Editing a minibinder against AhpD

The target is the bacterial alkyl hydroperoxide reductase AhpD.

Target sequence: MFDRLHEARSTTIARDLKLNLKRIVTEGALAPEESLFALLATATSTEDRELIALARTELKKRDATQEQIQEAAESAAIMAMLNTYYRFKHMVGKDDYSTAGLRMTSLARPVLGKERFEMLAFAVSVLNGCQSCVGSHEQALREAGVSVDKIHDLARLASVVKALRALETSSDAQ

Starting binder: GKYKNLSREERREIIRKLLEKVAKKYGITDPKDFEELLEMAFNQADFNPDSFTYGDIYFAIKDLVEDKVNQ

The predicted pose of the binder on its target:
């Protein structure tokens, strides 16, 4: 799955990040589909084309529907809006900004289901640094019965995907 | 605001009451449609409880009801 990512880098930092990704996705607490959907959502959020293509390919091999795959990718977009808006609202903290006025009906009945979508929302919120969003999604996942180990792996995954994007931009590009 | 410390059940009840008014205005009478819309409105609002304000709830319910009517 991840062997071709190894070919581009031989530094100890690159090796650490690649081995972290492999362990989280293949040996962690998340079920394979859970880790791959979260990989797609976080990779889309960082615009990492190589990880996006990898996640889409592996999800198709597991018979994920086109609608499920597309919603996981688009979760990056709606979470970019929500994480940005609610970070703004909490940073300012004034009553003058009461009603968001943003359509969110896509959240009412996600194709992936409530729990799976919430896992993606949590991971992307960690990556985007929305403190209130992270807290709310962690609590919702705990109330839904998602284990602490799975929630922790979602945060680890987001952290590693963010780091891999930074590593990619550090490469010698012609 | 005054909704921040409400339980999930209290929030669901607020949504139900607002949905009753909006659903009646738009002529939604089928109890199955009402219950579906309630579940959808609650799921949307529960996704971000920090945005649980009257204006946000009202917009969410109105958007869902209008989409249902325009199907």
């Amino acid at each position: 799955m991840f062997d071709r990512l190894h070919e581009a880098r031989s530094t100890t930092i690159a090796r650490d990040l690649k081995l972290n990704l492999k362990r989280i996705v293949t040996e962690g607490a998340l079920a394979p589909e859970e880790s791959l959907f979260a990989l797609l959502a976080t990779a889309t959020s960082t615009e990492d084309r190589e990880l996006i293509a990898l996640a889409r390919t592996e999800l198709k091999k597991r018979d994920a529907t086109q609608e499920q795959i597309q919603e996981a990718a688009e979760s990056a977009a709606i979470m970019a809006m929500l994480n940005t808006y609610y970070r703004f609202k909490h940073m300012v903290g004034k009553d003058d900004y009461s009603t968001a006025g943003l359509r969110m009906t896509s959240l009412a009945r996600p194709v992936l289901g409530k729990e799976r979508f919430e896992m993606l929302a949590f991971a992307v919120s960690v990556l985007n640094g929305c403190q209130s969003c992270v807290g709310s999604h962690e609590q919702a996942l705990r109330e839904a019965g998602v284990s602490v180990d799975k929630i922790h792996d979602l945060a680890r995954l987001a952290s590693v995907v963010k780091a891999l994007r930074a590593l990619e931009t550090s490469s010698d590009a012609q | 605001g005054k909704y921040k410390n409400l339980s999930r059940e209290e929030r669901r009840e607020i949504i139900r009451k607002l949905l009753e008014k909006v659903a009646k205005k738009y002529g939604i009478t089928d109890p199955k449609d009402f219950e579906e819309l309630l579940e959808m409105a609650f799921n949307q609002a529960d996704f971000n409880p920090d945005s649980f304000t009257y204006g946000d709830i009202y917009f969410a319910i109105k958007d869902l009801v209008e989409d249902k009517v325009n199907q």

Every structure and every change in binding described here comes from computation, not measurement.

1. True or false: Q44Y/T53D would boost the starting binder's affinity. Prediction: false; affinity goes down. The binder's Q44 rests against target M104 and A108, but the bulkier tyrosine keeps only M104. Binder D53 settles closer to target S98, while N48 loses target Y86. The starting design remains the baseline.

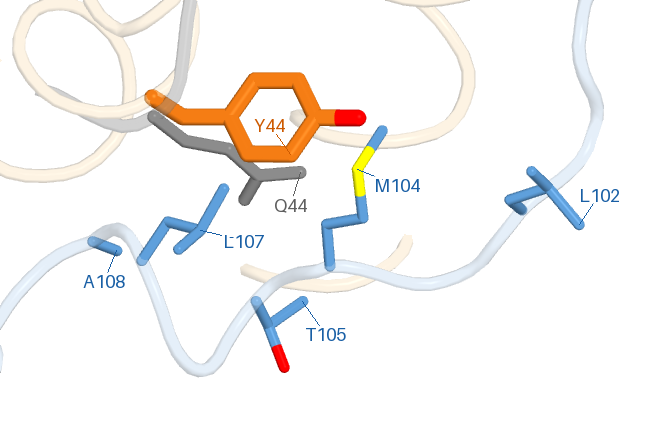
Q44Y beside target M104, L107 and A108, with the old side chain gray, the new one orange and target residues blue. Throughout, dashed lines are the polar contacts of just the one model drawn; the text goes by what most predictions agree on, which may be fewer bonds.

2. Is E39V/Q44N/D46W likely to harm binding? Prediction: yes, likely harmful, though the model cannot place this binder reliably. Tryptophan cannot reproduce the salt bridge from binder D46 to target K114, and asparagine shortens the side chain that reached target M104 and A108. Either might matter. The edits are dropped.

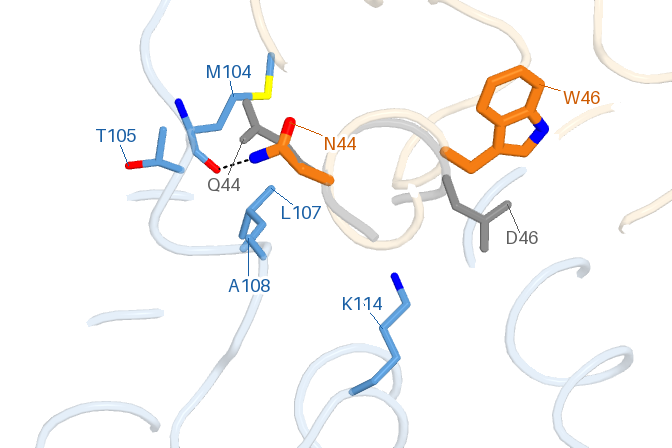
Q44N and D46W with target M104, A108 and K114.

3. Statement: E36R/F47E/D63E would impair recognition of the target. True? Prediction: true, recognition suffers, and the binder's placement is uncertain. Binder F47 normally nestles among target M79, L107, F117, E118, A121 and H137, a largely greasy pocket that should resist a charge. E36R also turns a salt bridge with target R109 into potential repulsion. The baseline stands.

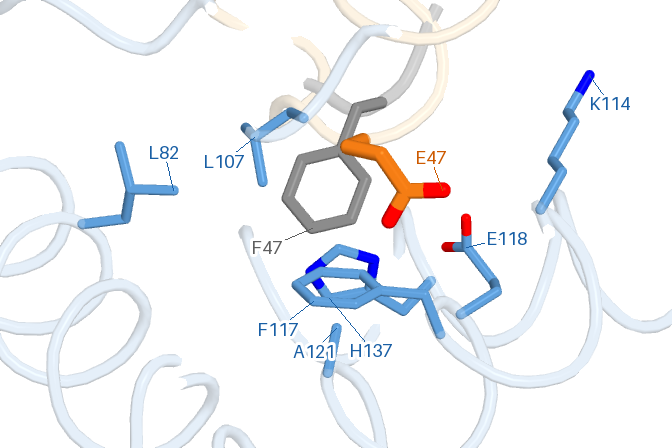
F47E with target L107, F117, E118, A121 and H137.

4. Is Q44Y/N48E likely to gain or lose affinity? Prediction: neither; affinity probably holds. Binder position 48 leaves target Y86 for L82, C133 and H137, hydrogen bonding to the histidine, and Y44 trades target A108 for L107. Lost contacts with target K114 and T99 may offset the gains. Neither edit is kept.

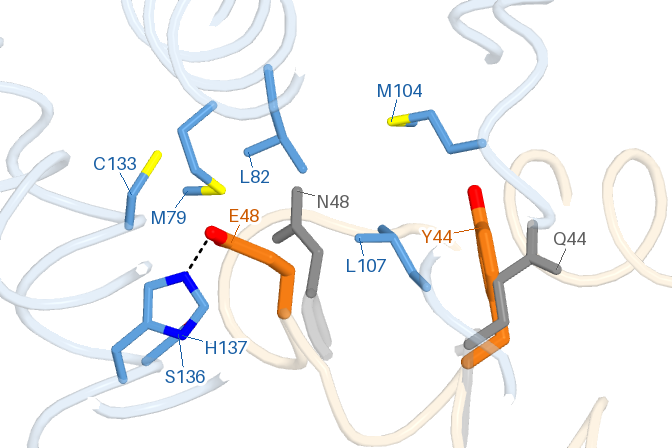
N48E and Q44Y with target L82, M104, L107, C133 and H137.

5. How does N48E/D50N affect binding? Prediction: greatly improved binding. Binder E48 again hydrogen bonds to target H137, now lying against C133 and S136. Where binder D50 only grazed the surface, N50 contacts target S132 and hydrogen bonds through its backbone to S136. Binder R11 also pairs with target E143. Removing one negative charge may help the loop accommodate another, though neither edit is tested alone. This becomes the baseline.

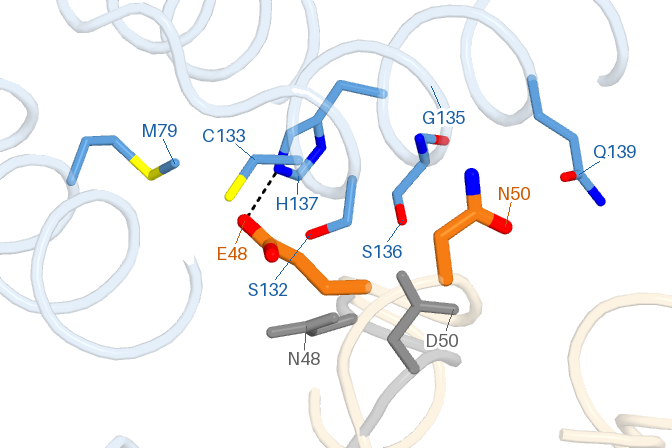
N48E and D50N with target S132, C133, S136 and H137.

6. True or false: Q44Y/T53D would raise the new baseline's affinity. Prediction: false; affinity falls sharply. Binder Q44 now hydrogen bonds to the backbone of target M104 and touches T105 and A108, all of which tyrosine gives up. Binder D53 swaps a hydrogen bond to target S98 for a salt bridge with K89, but the binder's first helix loses target E143. The pair is set aside.

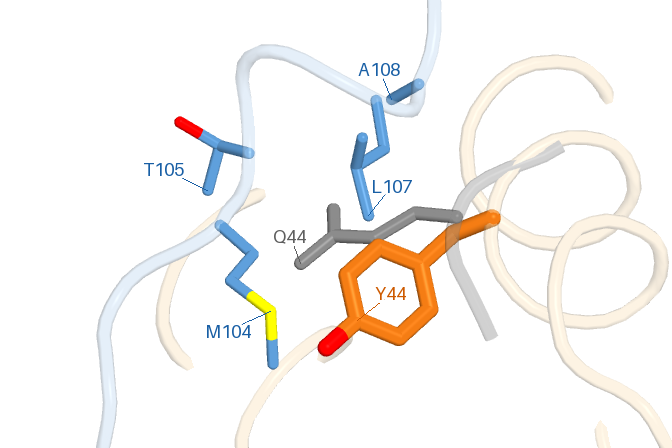
Q44Y with target M104, T105, L107 and A108.

7. Is N43E/S51D likely to hurt binding? Prediction: yes, likely very harmful. Binder E43 gains a salt bridge with target K114 but loses asparagine's hydrogen bond to the A108 backbone. Binder D51 forfeits serine's hydrogen bond to target S132. These small polar groups seem more useful than added charge, and both stay.

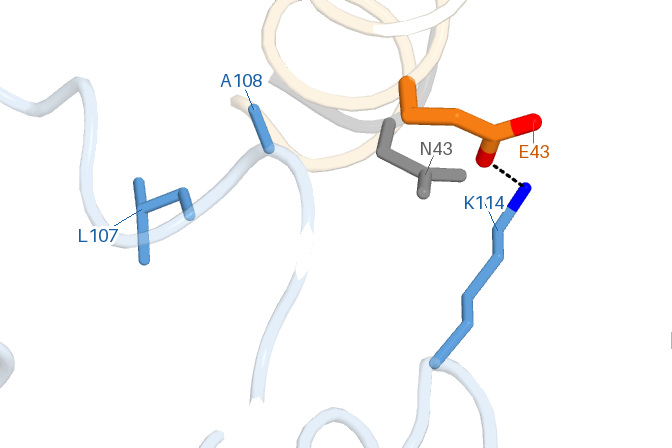
N43E with target L107, A108 and K114.

8. Would S51Q/F59H impair recognition? Prediction: yes, recognition is impaired. Binder Q51 preserves serine's contacts with target Y86 and S132, while the smaller, more polar H59 keeps target G101 and L102 but loses T99. The link to target E143 also breaks, leaving binder R8 and R12 near the like-charged target K114. The baseline is unchanged.

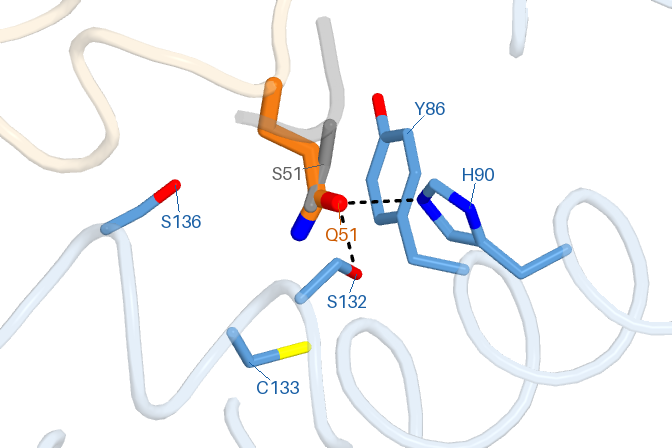
S51Q with target Y86, S132 and S136.

9. Assess whether Q44Y/T53D/E66K gains or loses affinity. Prediction: likely to lose affinity. As in step 6, binder D53 reaches target K89, while Y44 lacks the hydrogen bond to target M104. Binder position 66 has no lasting contact as either glutamate or lysine, so contacts don't explain the milder loss. Nothing carries forward.

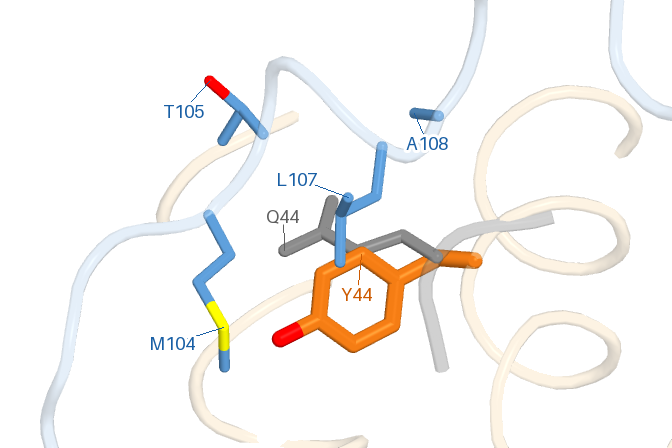
Q44Y with target M104, T105, L107 and A108.

10. Characterise the binding outcome of R11N/M40T/N43E. Prediction: severely impaired binding, with no trustworthy model of the complex. The edits remove the binder arginine paired with target E143, the methionine covering target A108 and R109, and the asparagine bonded to the A108 backbone. Their separate costs are unknown, and all are discarded.

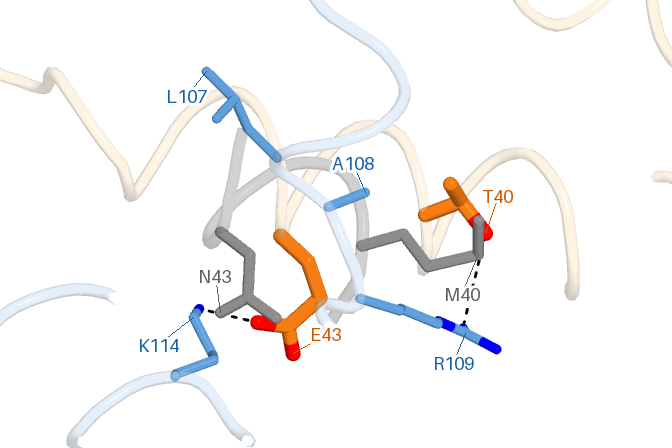
N43E and M40T with target A108, R109 and K114.

11. True or false: M40K/N43M/F52Y would boost affinity. Prediction: false; affinity drops steeply. Binder K40 loses target R109, plausibly through charge repulsion, and Y52 loses target M104. Binder M43 still touches target A108, but its side chain cannot donate a hydrogen bond, a limitation it shares with glutamate. The baseline holds.

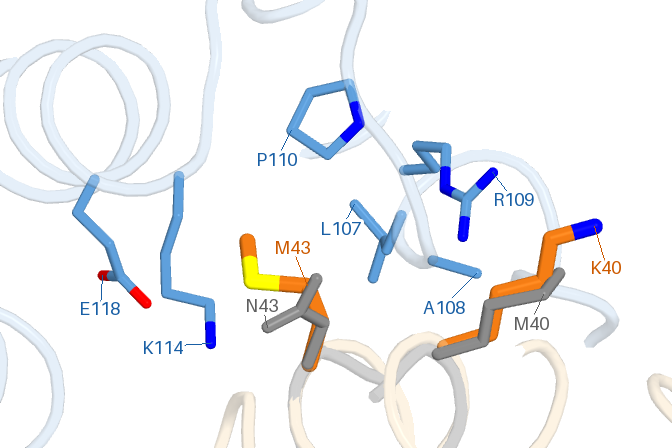
N43M and M40K with target A108, R109, P110 and K114.

12. Is R11H/N50D likely to be harmful? Prediction: yes, strongly so. The shorter, mostly neutral binder H11 loses the salt bridge with target E143. Restoring aspartate at binder position 50 leaves just a glancing contact with target S136. That fits a preference for neutral asparagine, though R11H may share the blame. Both are rejected.

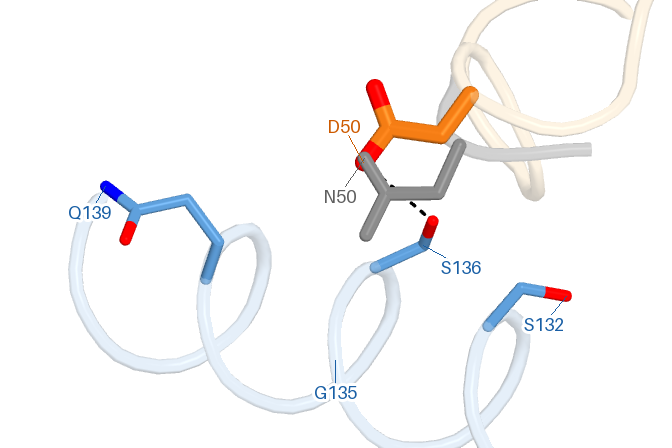
N50D with target S132, G135 and S136.

13. Statement: Q44L/E48Y would impair recognition. True? Prediction: true, recognition weakens. Binder L44 retains nonpolar contact with target M104, L107 and A108 but loses the backbone hydrogen bond. Binder Y48 spreads onto target L82 and Y86 but no longer hydrogen bonds to H137. Nonpolar surface seems a poor substitute for these bonds, and the baseline stays.

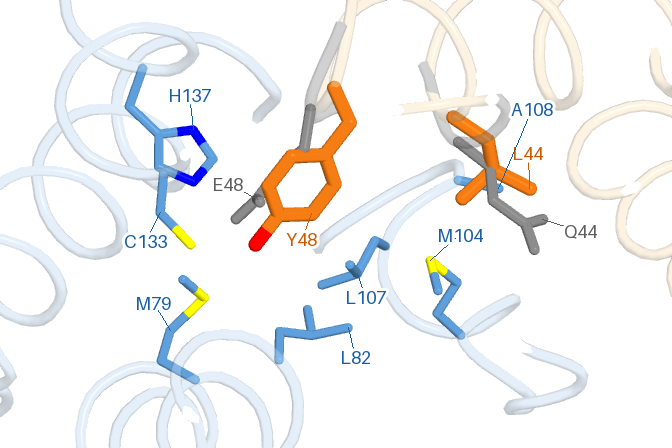
E48Y and Q44L with target L82, M104, A108 and H137.

14. Is Q44Y/T53D/I57V likely to gain or lose affinity? Prediction: likely to gain affinity. Here binder Y44 keeps glutamine's hydrogen bond to the target M104 backbone, along with T105, L107 and A108. Binder D53 pairs with target K89, and R8 replaces R11 as the partner of target E143. Only I57V distinguishes this from step 6, yet neither residue at binder position 57 steadily touches the target. Perhaps the smaller valine lets the helices settle around the tyrosine. All three edits join the baseline.

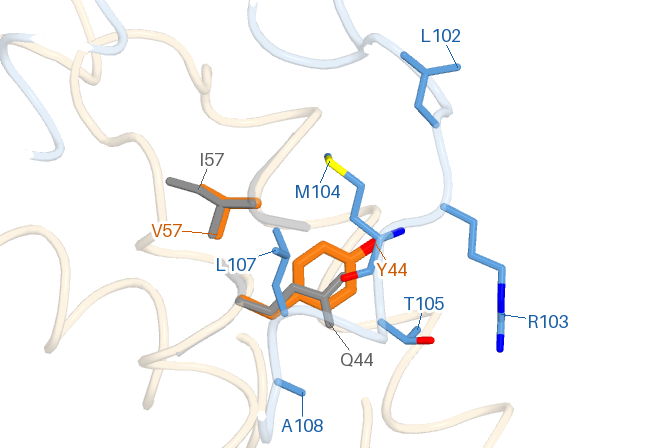
Q44Y and I57V with target M104, T105, L107 and A108.

15. What does R8K/G55T/D67Q do to binding? Prediction: greatly impaired binding. Binder K8 stays positive but loses target E143 and sits near target K114. Neutral Q67 gives up the salt bridge with target R103. New hydrogen bonds from binder T55 to target T99 and Q67 to target T105 apparently cannot compensate. The edits are dropped.

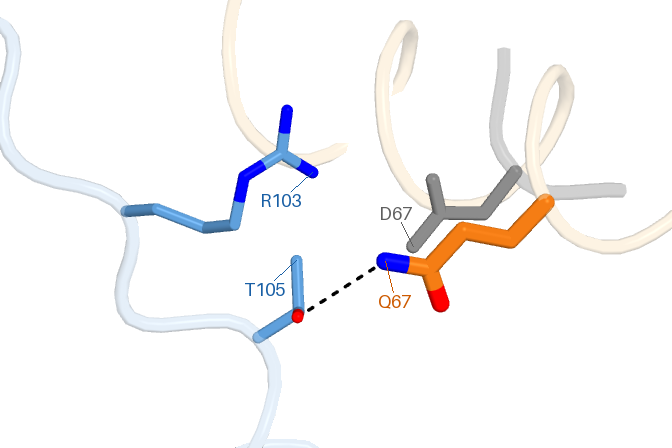
D67Q with target R103 and T105.

16. True or false: S51M/D63H would boost affinity. Prediction: false; affinity goes far down. Binder M51 touches more of the target but loses the hydrogen bond to S132, and may crowd its neighbours, as binder E48 and N50 both shed contacts. Binder H63 remains against target R103 without aspartate's salt bridge. Neither edit is kept.

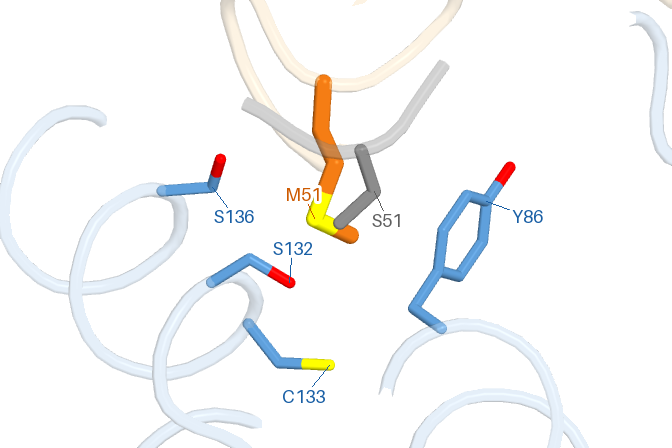
S51M with target Y86, S132, C133 and S136.

17. Is R8T/Y44F/F47M likely to harm binding? Prediction: yes, likely very harmful. Binder T8 reduces the salt bridge with target E143 to a hydrogen bond. Lacking a hydroxyl, F44 loses the bond to the target M104 backbone. Binder M47 loses target M79, L82, L107 and A121, suggesting that it fills the pocket less well than an aromatic ring. The baseline stands.

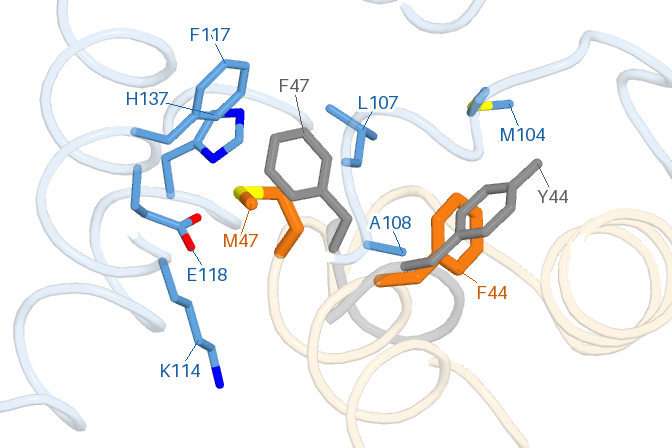
F47M and Y44F with target M104, L107, F117, E118 and H137.

The best design is the one from step 14, carrying Q44Y/N48E/D50N/T53D/I57V. Its interface is modelled with confidence, and it is predicted to bind far better than the start.

Final binder: GKYKNLSREERREIIRKLLEKVAKKYGITDPKDFEELLEMAFNYADFEPNSFDYGDVYFAIKDLVEDKVNQ

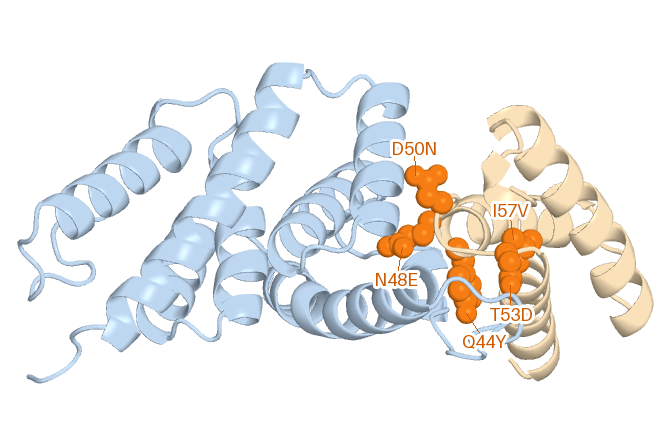
The final complex, with the target pale blue, the binder pale orange and side chains that differ from the start as orange spheres.

Against AhpD, the predictions favor a hydrophobic anchor surrounded by well-placed hydrogen bonds. Binder F47 fills the pocket around target L107 and F117, while M40, F52 and F59 cover nearby surface. Binder positions 43 and 44 suit donors that reach the target backbone at A108 and M104: asparagine at 43, and glutamine at 44 or tyrosine when accompanied by D53 and V57. In the binder's loop, E48, N50 and S51 engage target H137, S136 and S132.

Around the edge, the predictions favor complementary charges: binder E36 with target R109, D53 with target K89, D63 and D67 with target R103, and an arginine at binder position 8 or 11 with target E143. They disfavor charging or shrinking the anchor, trading hydrogen bonds for nonpolar bulk, and placing positive groups near target R109 or K114. Because the edits come in groups, each single-position preference remains an inference.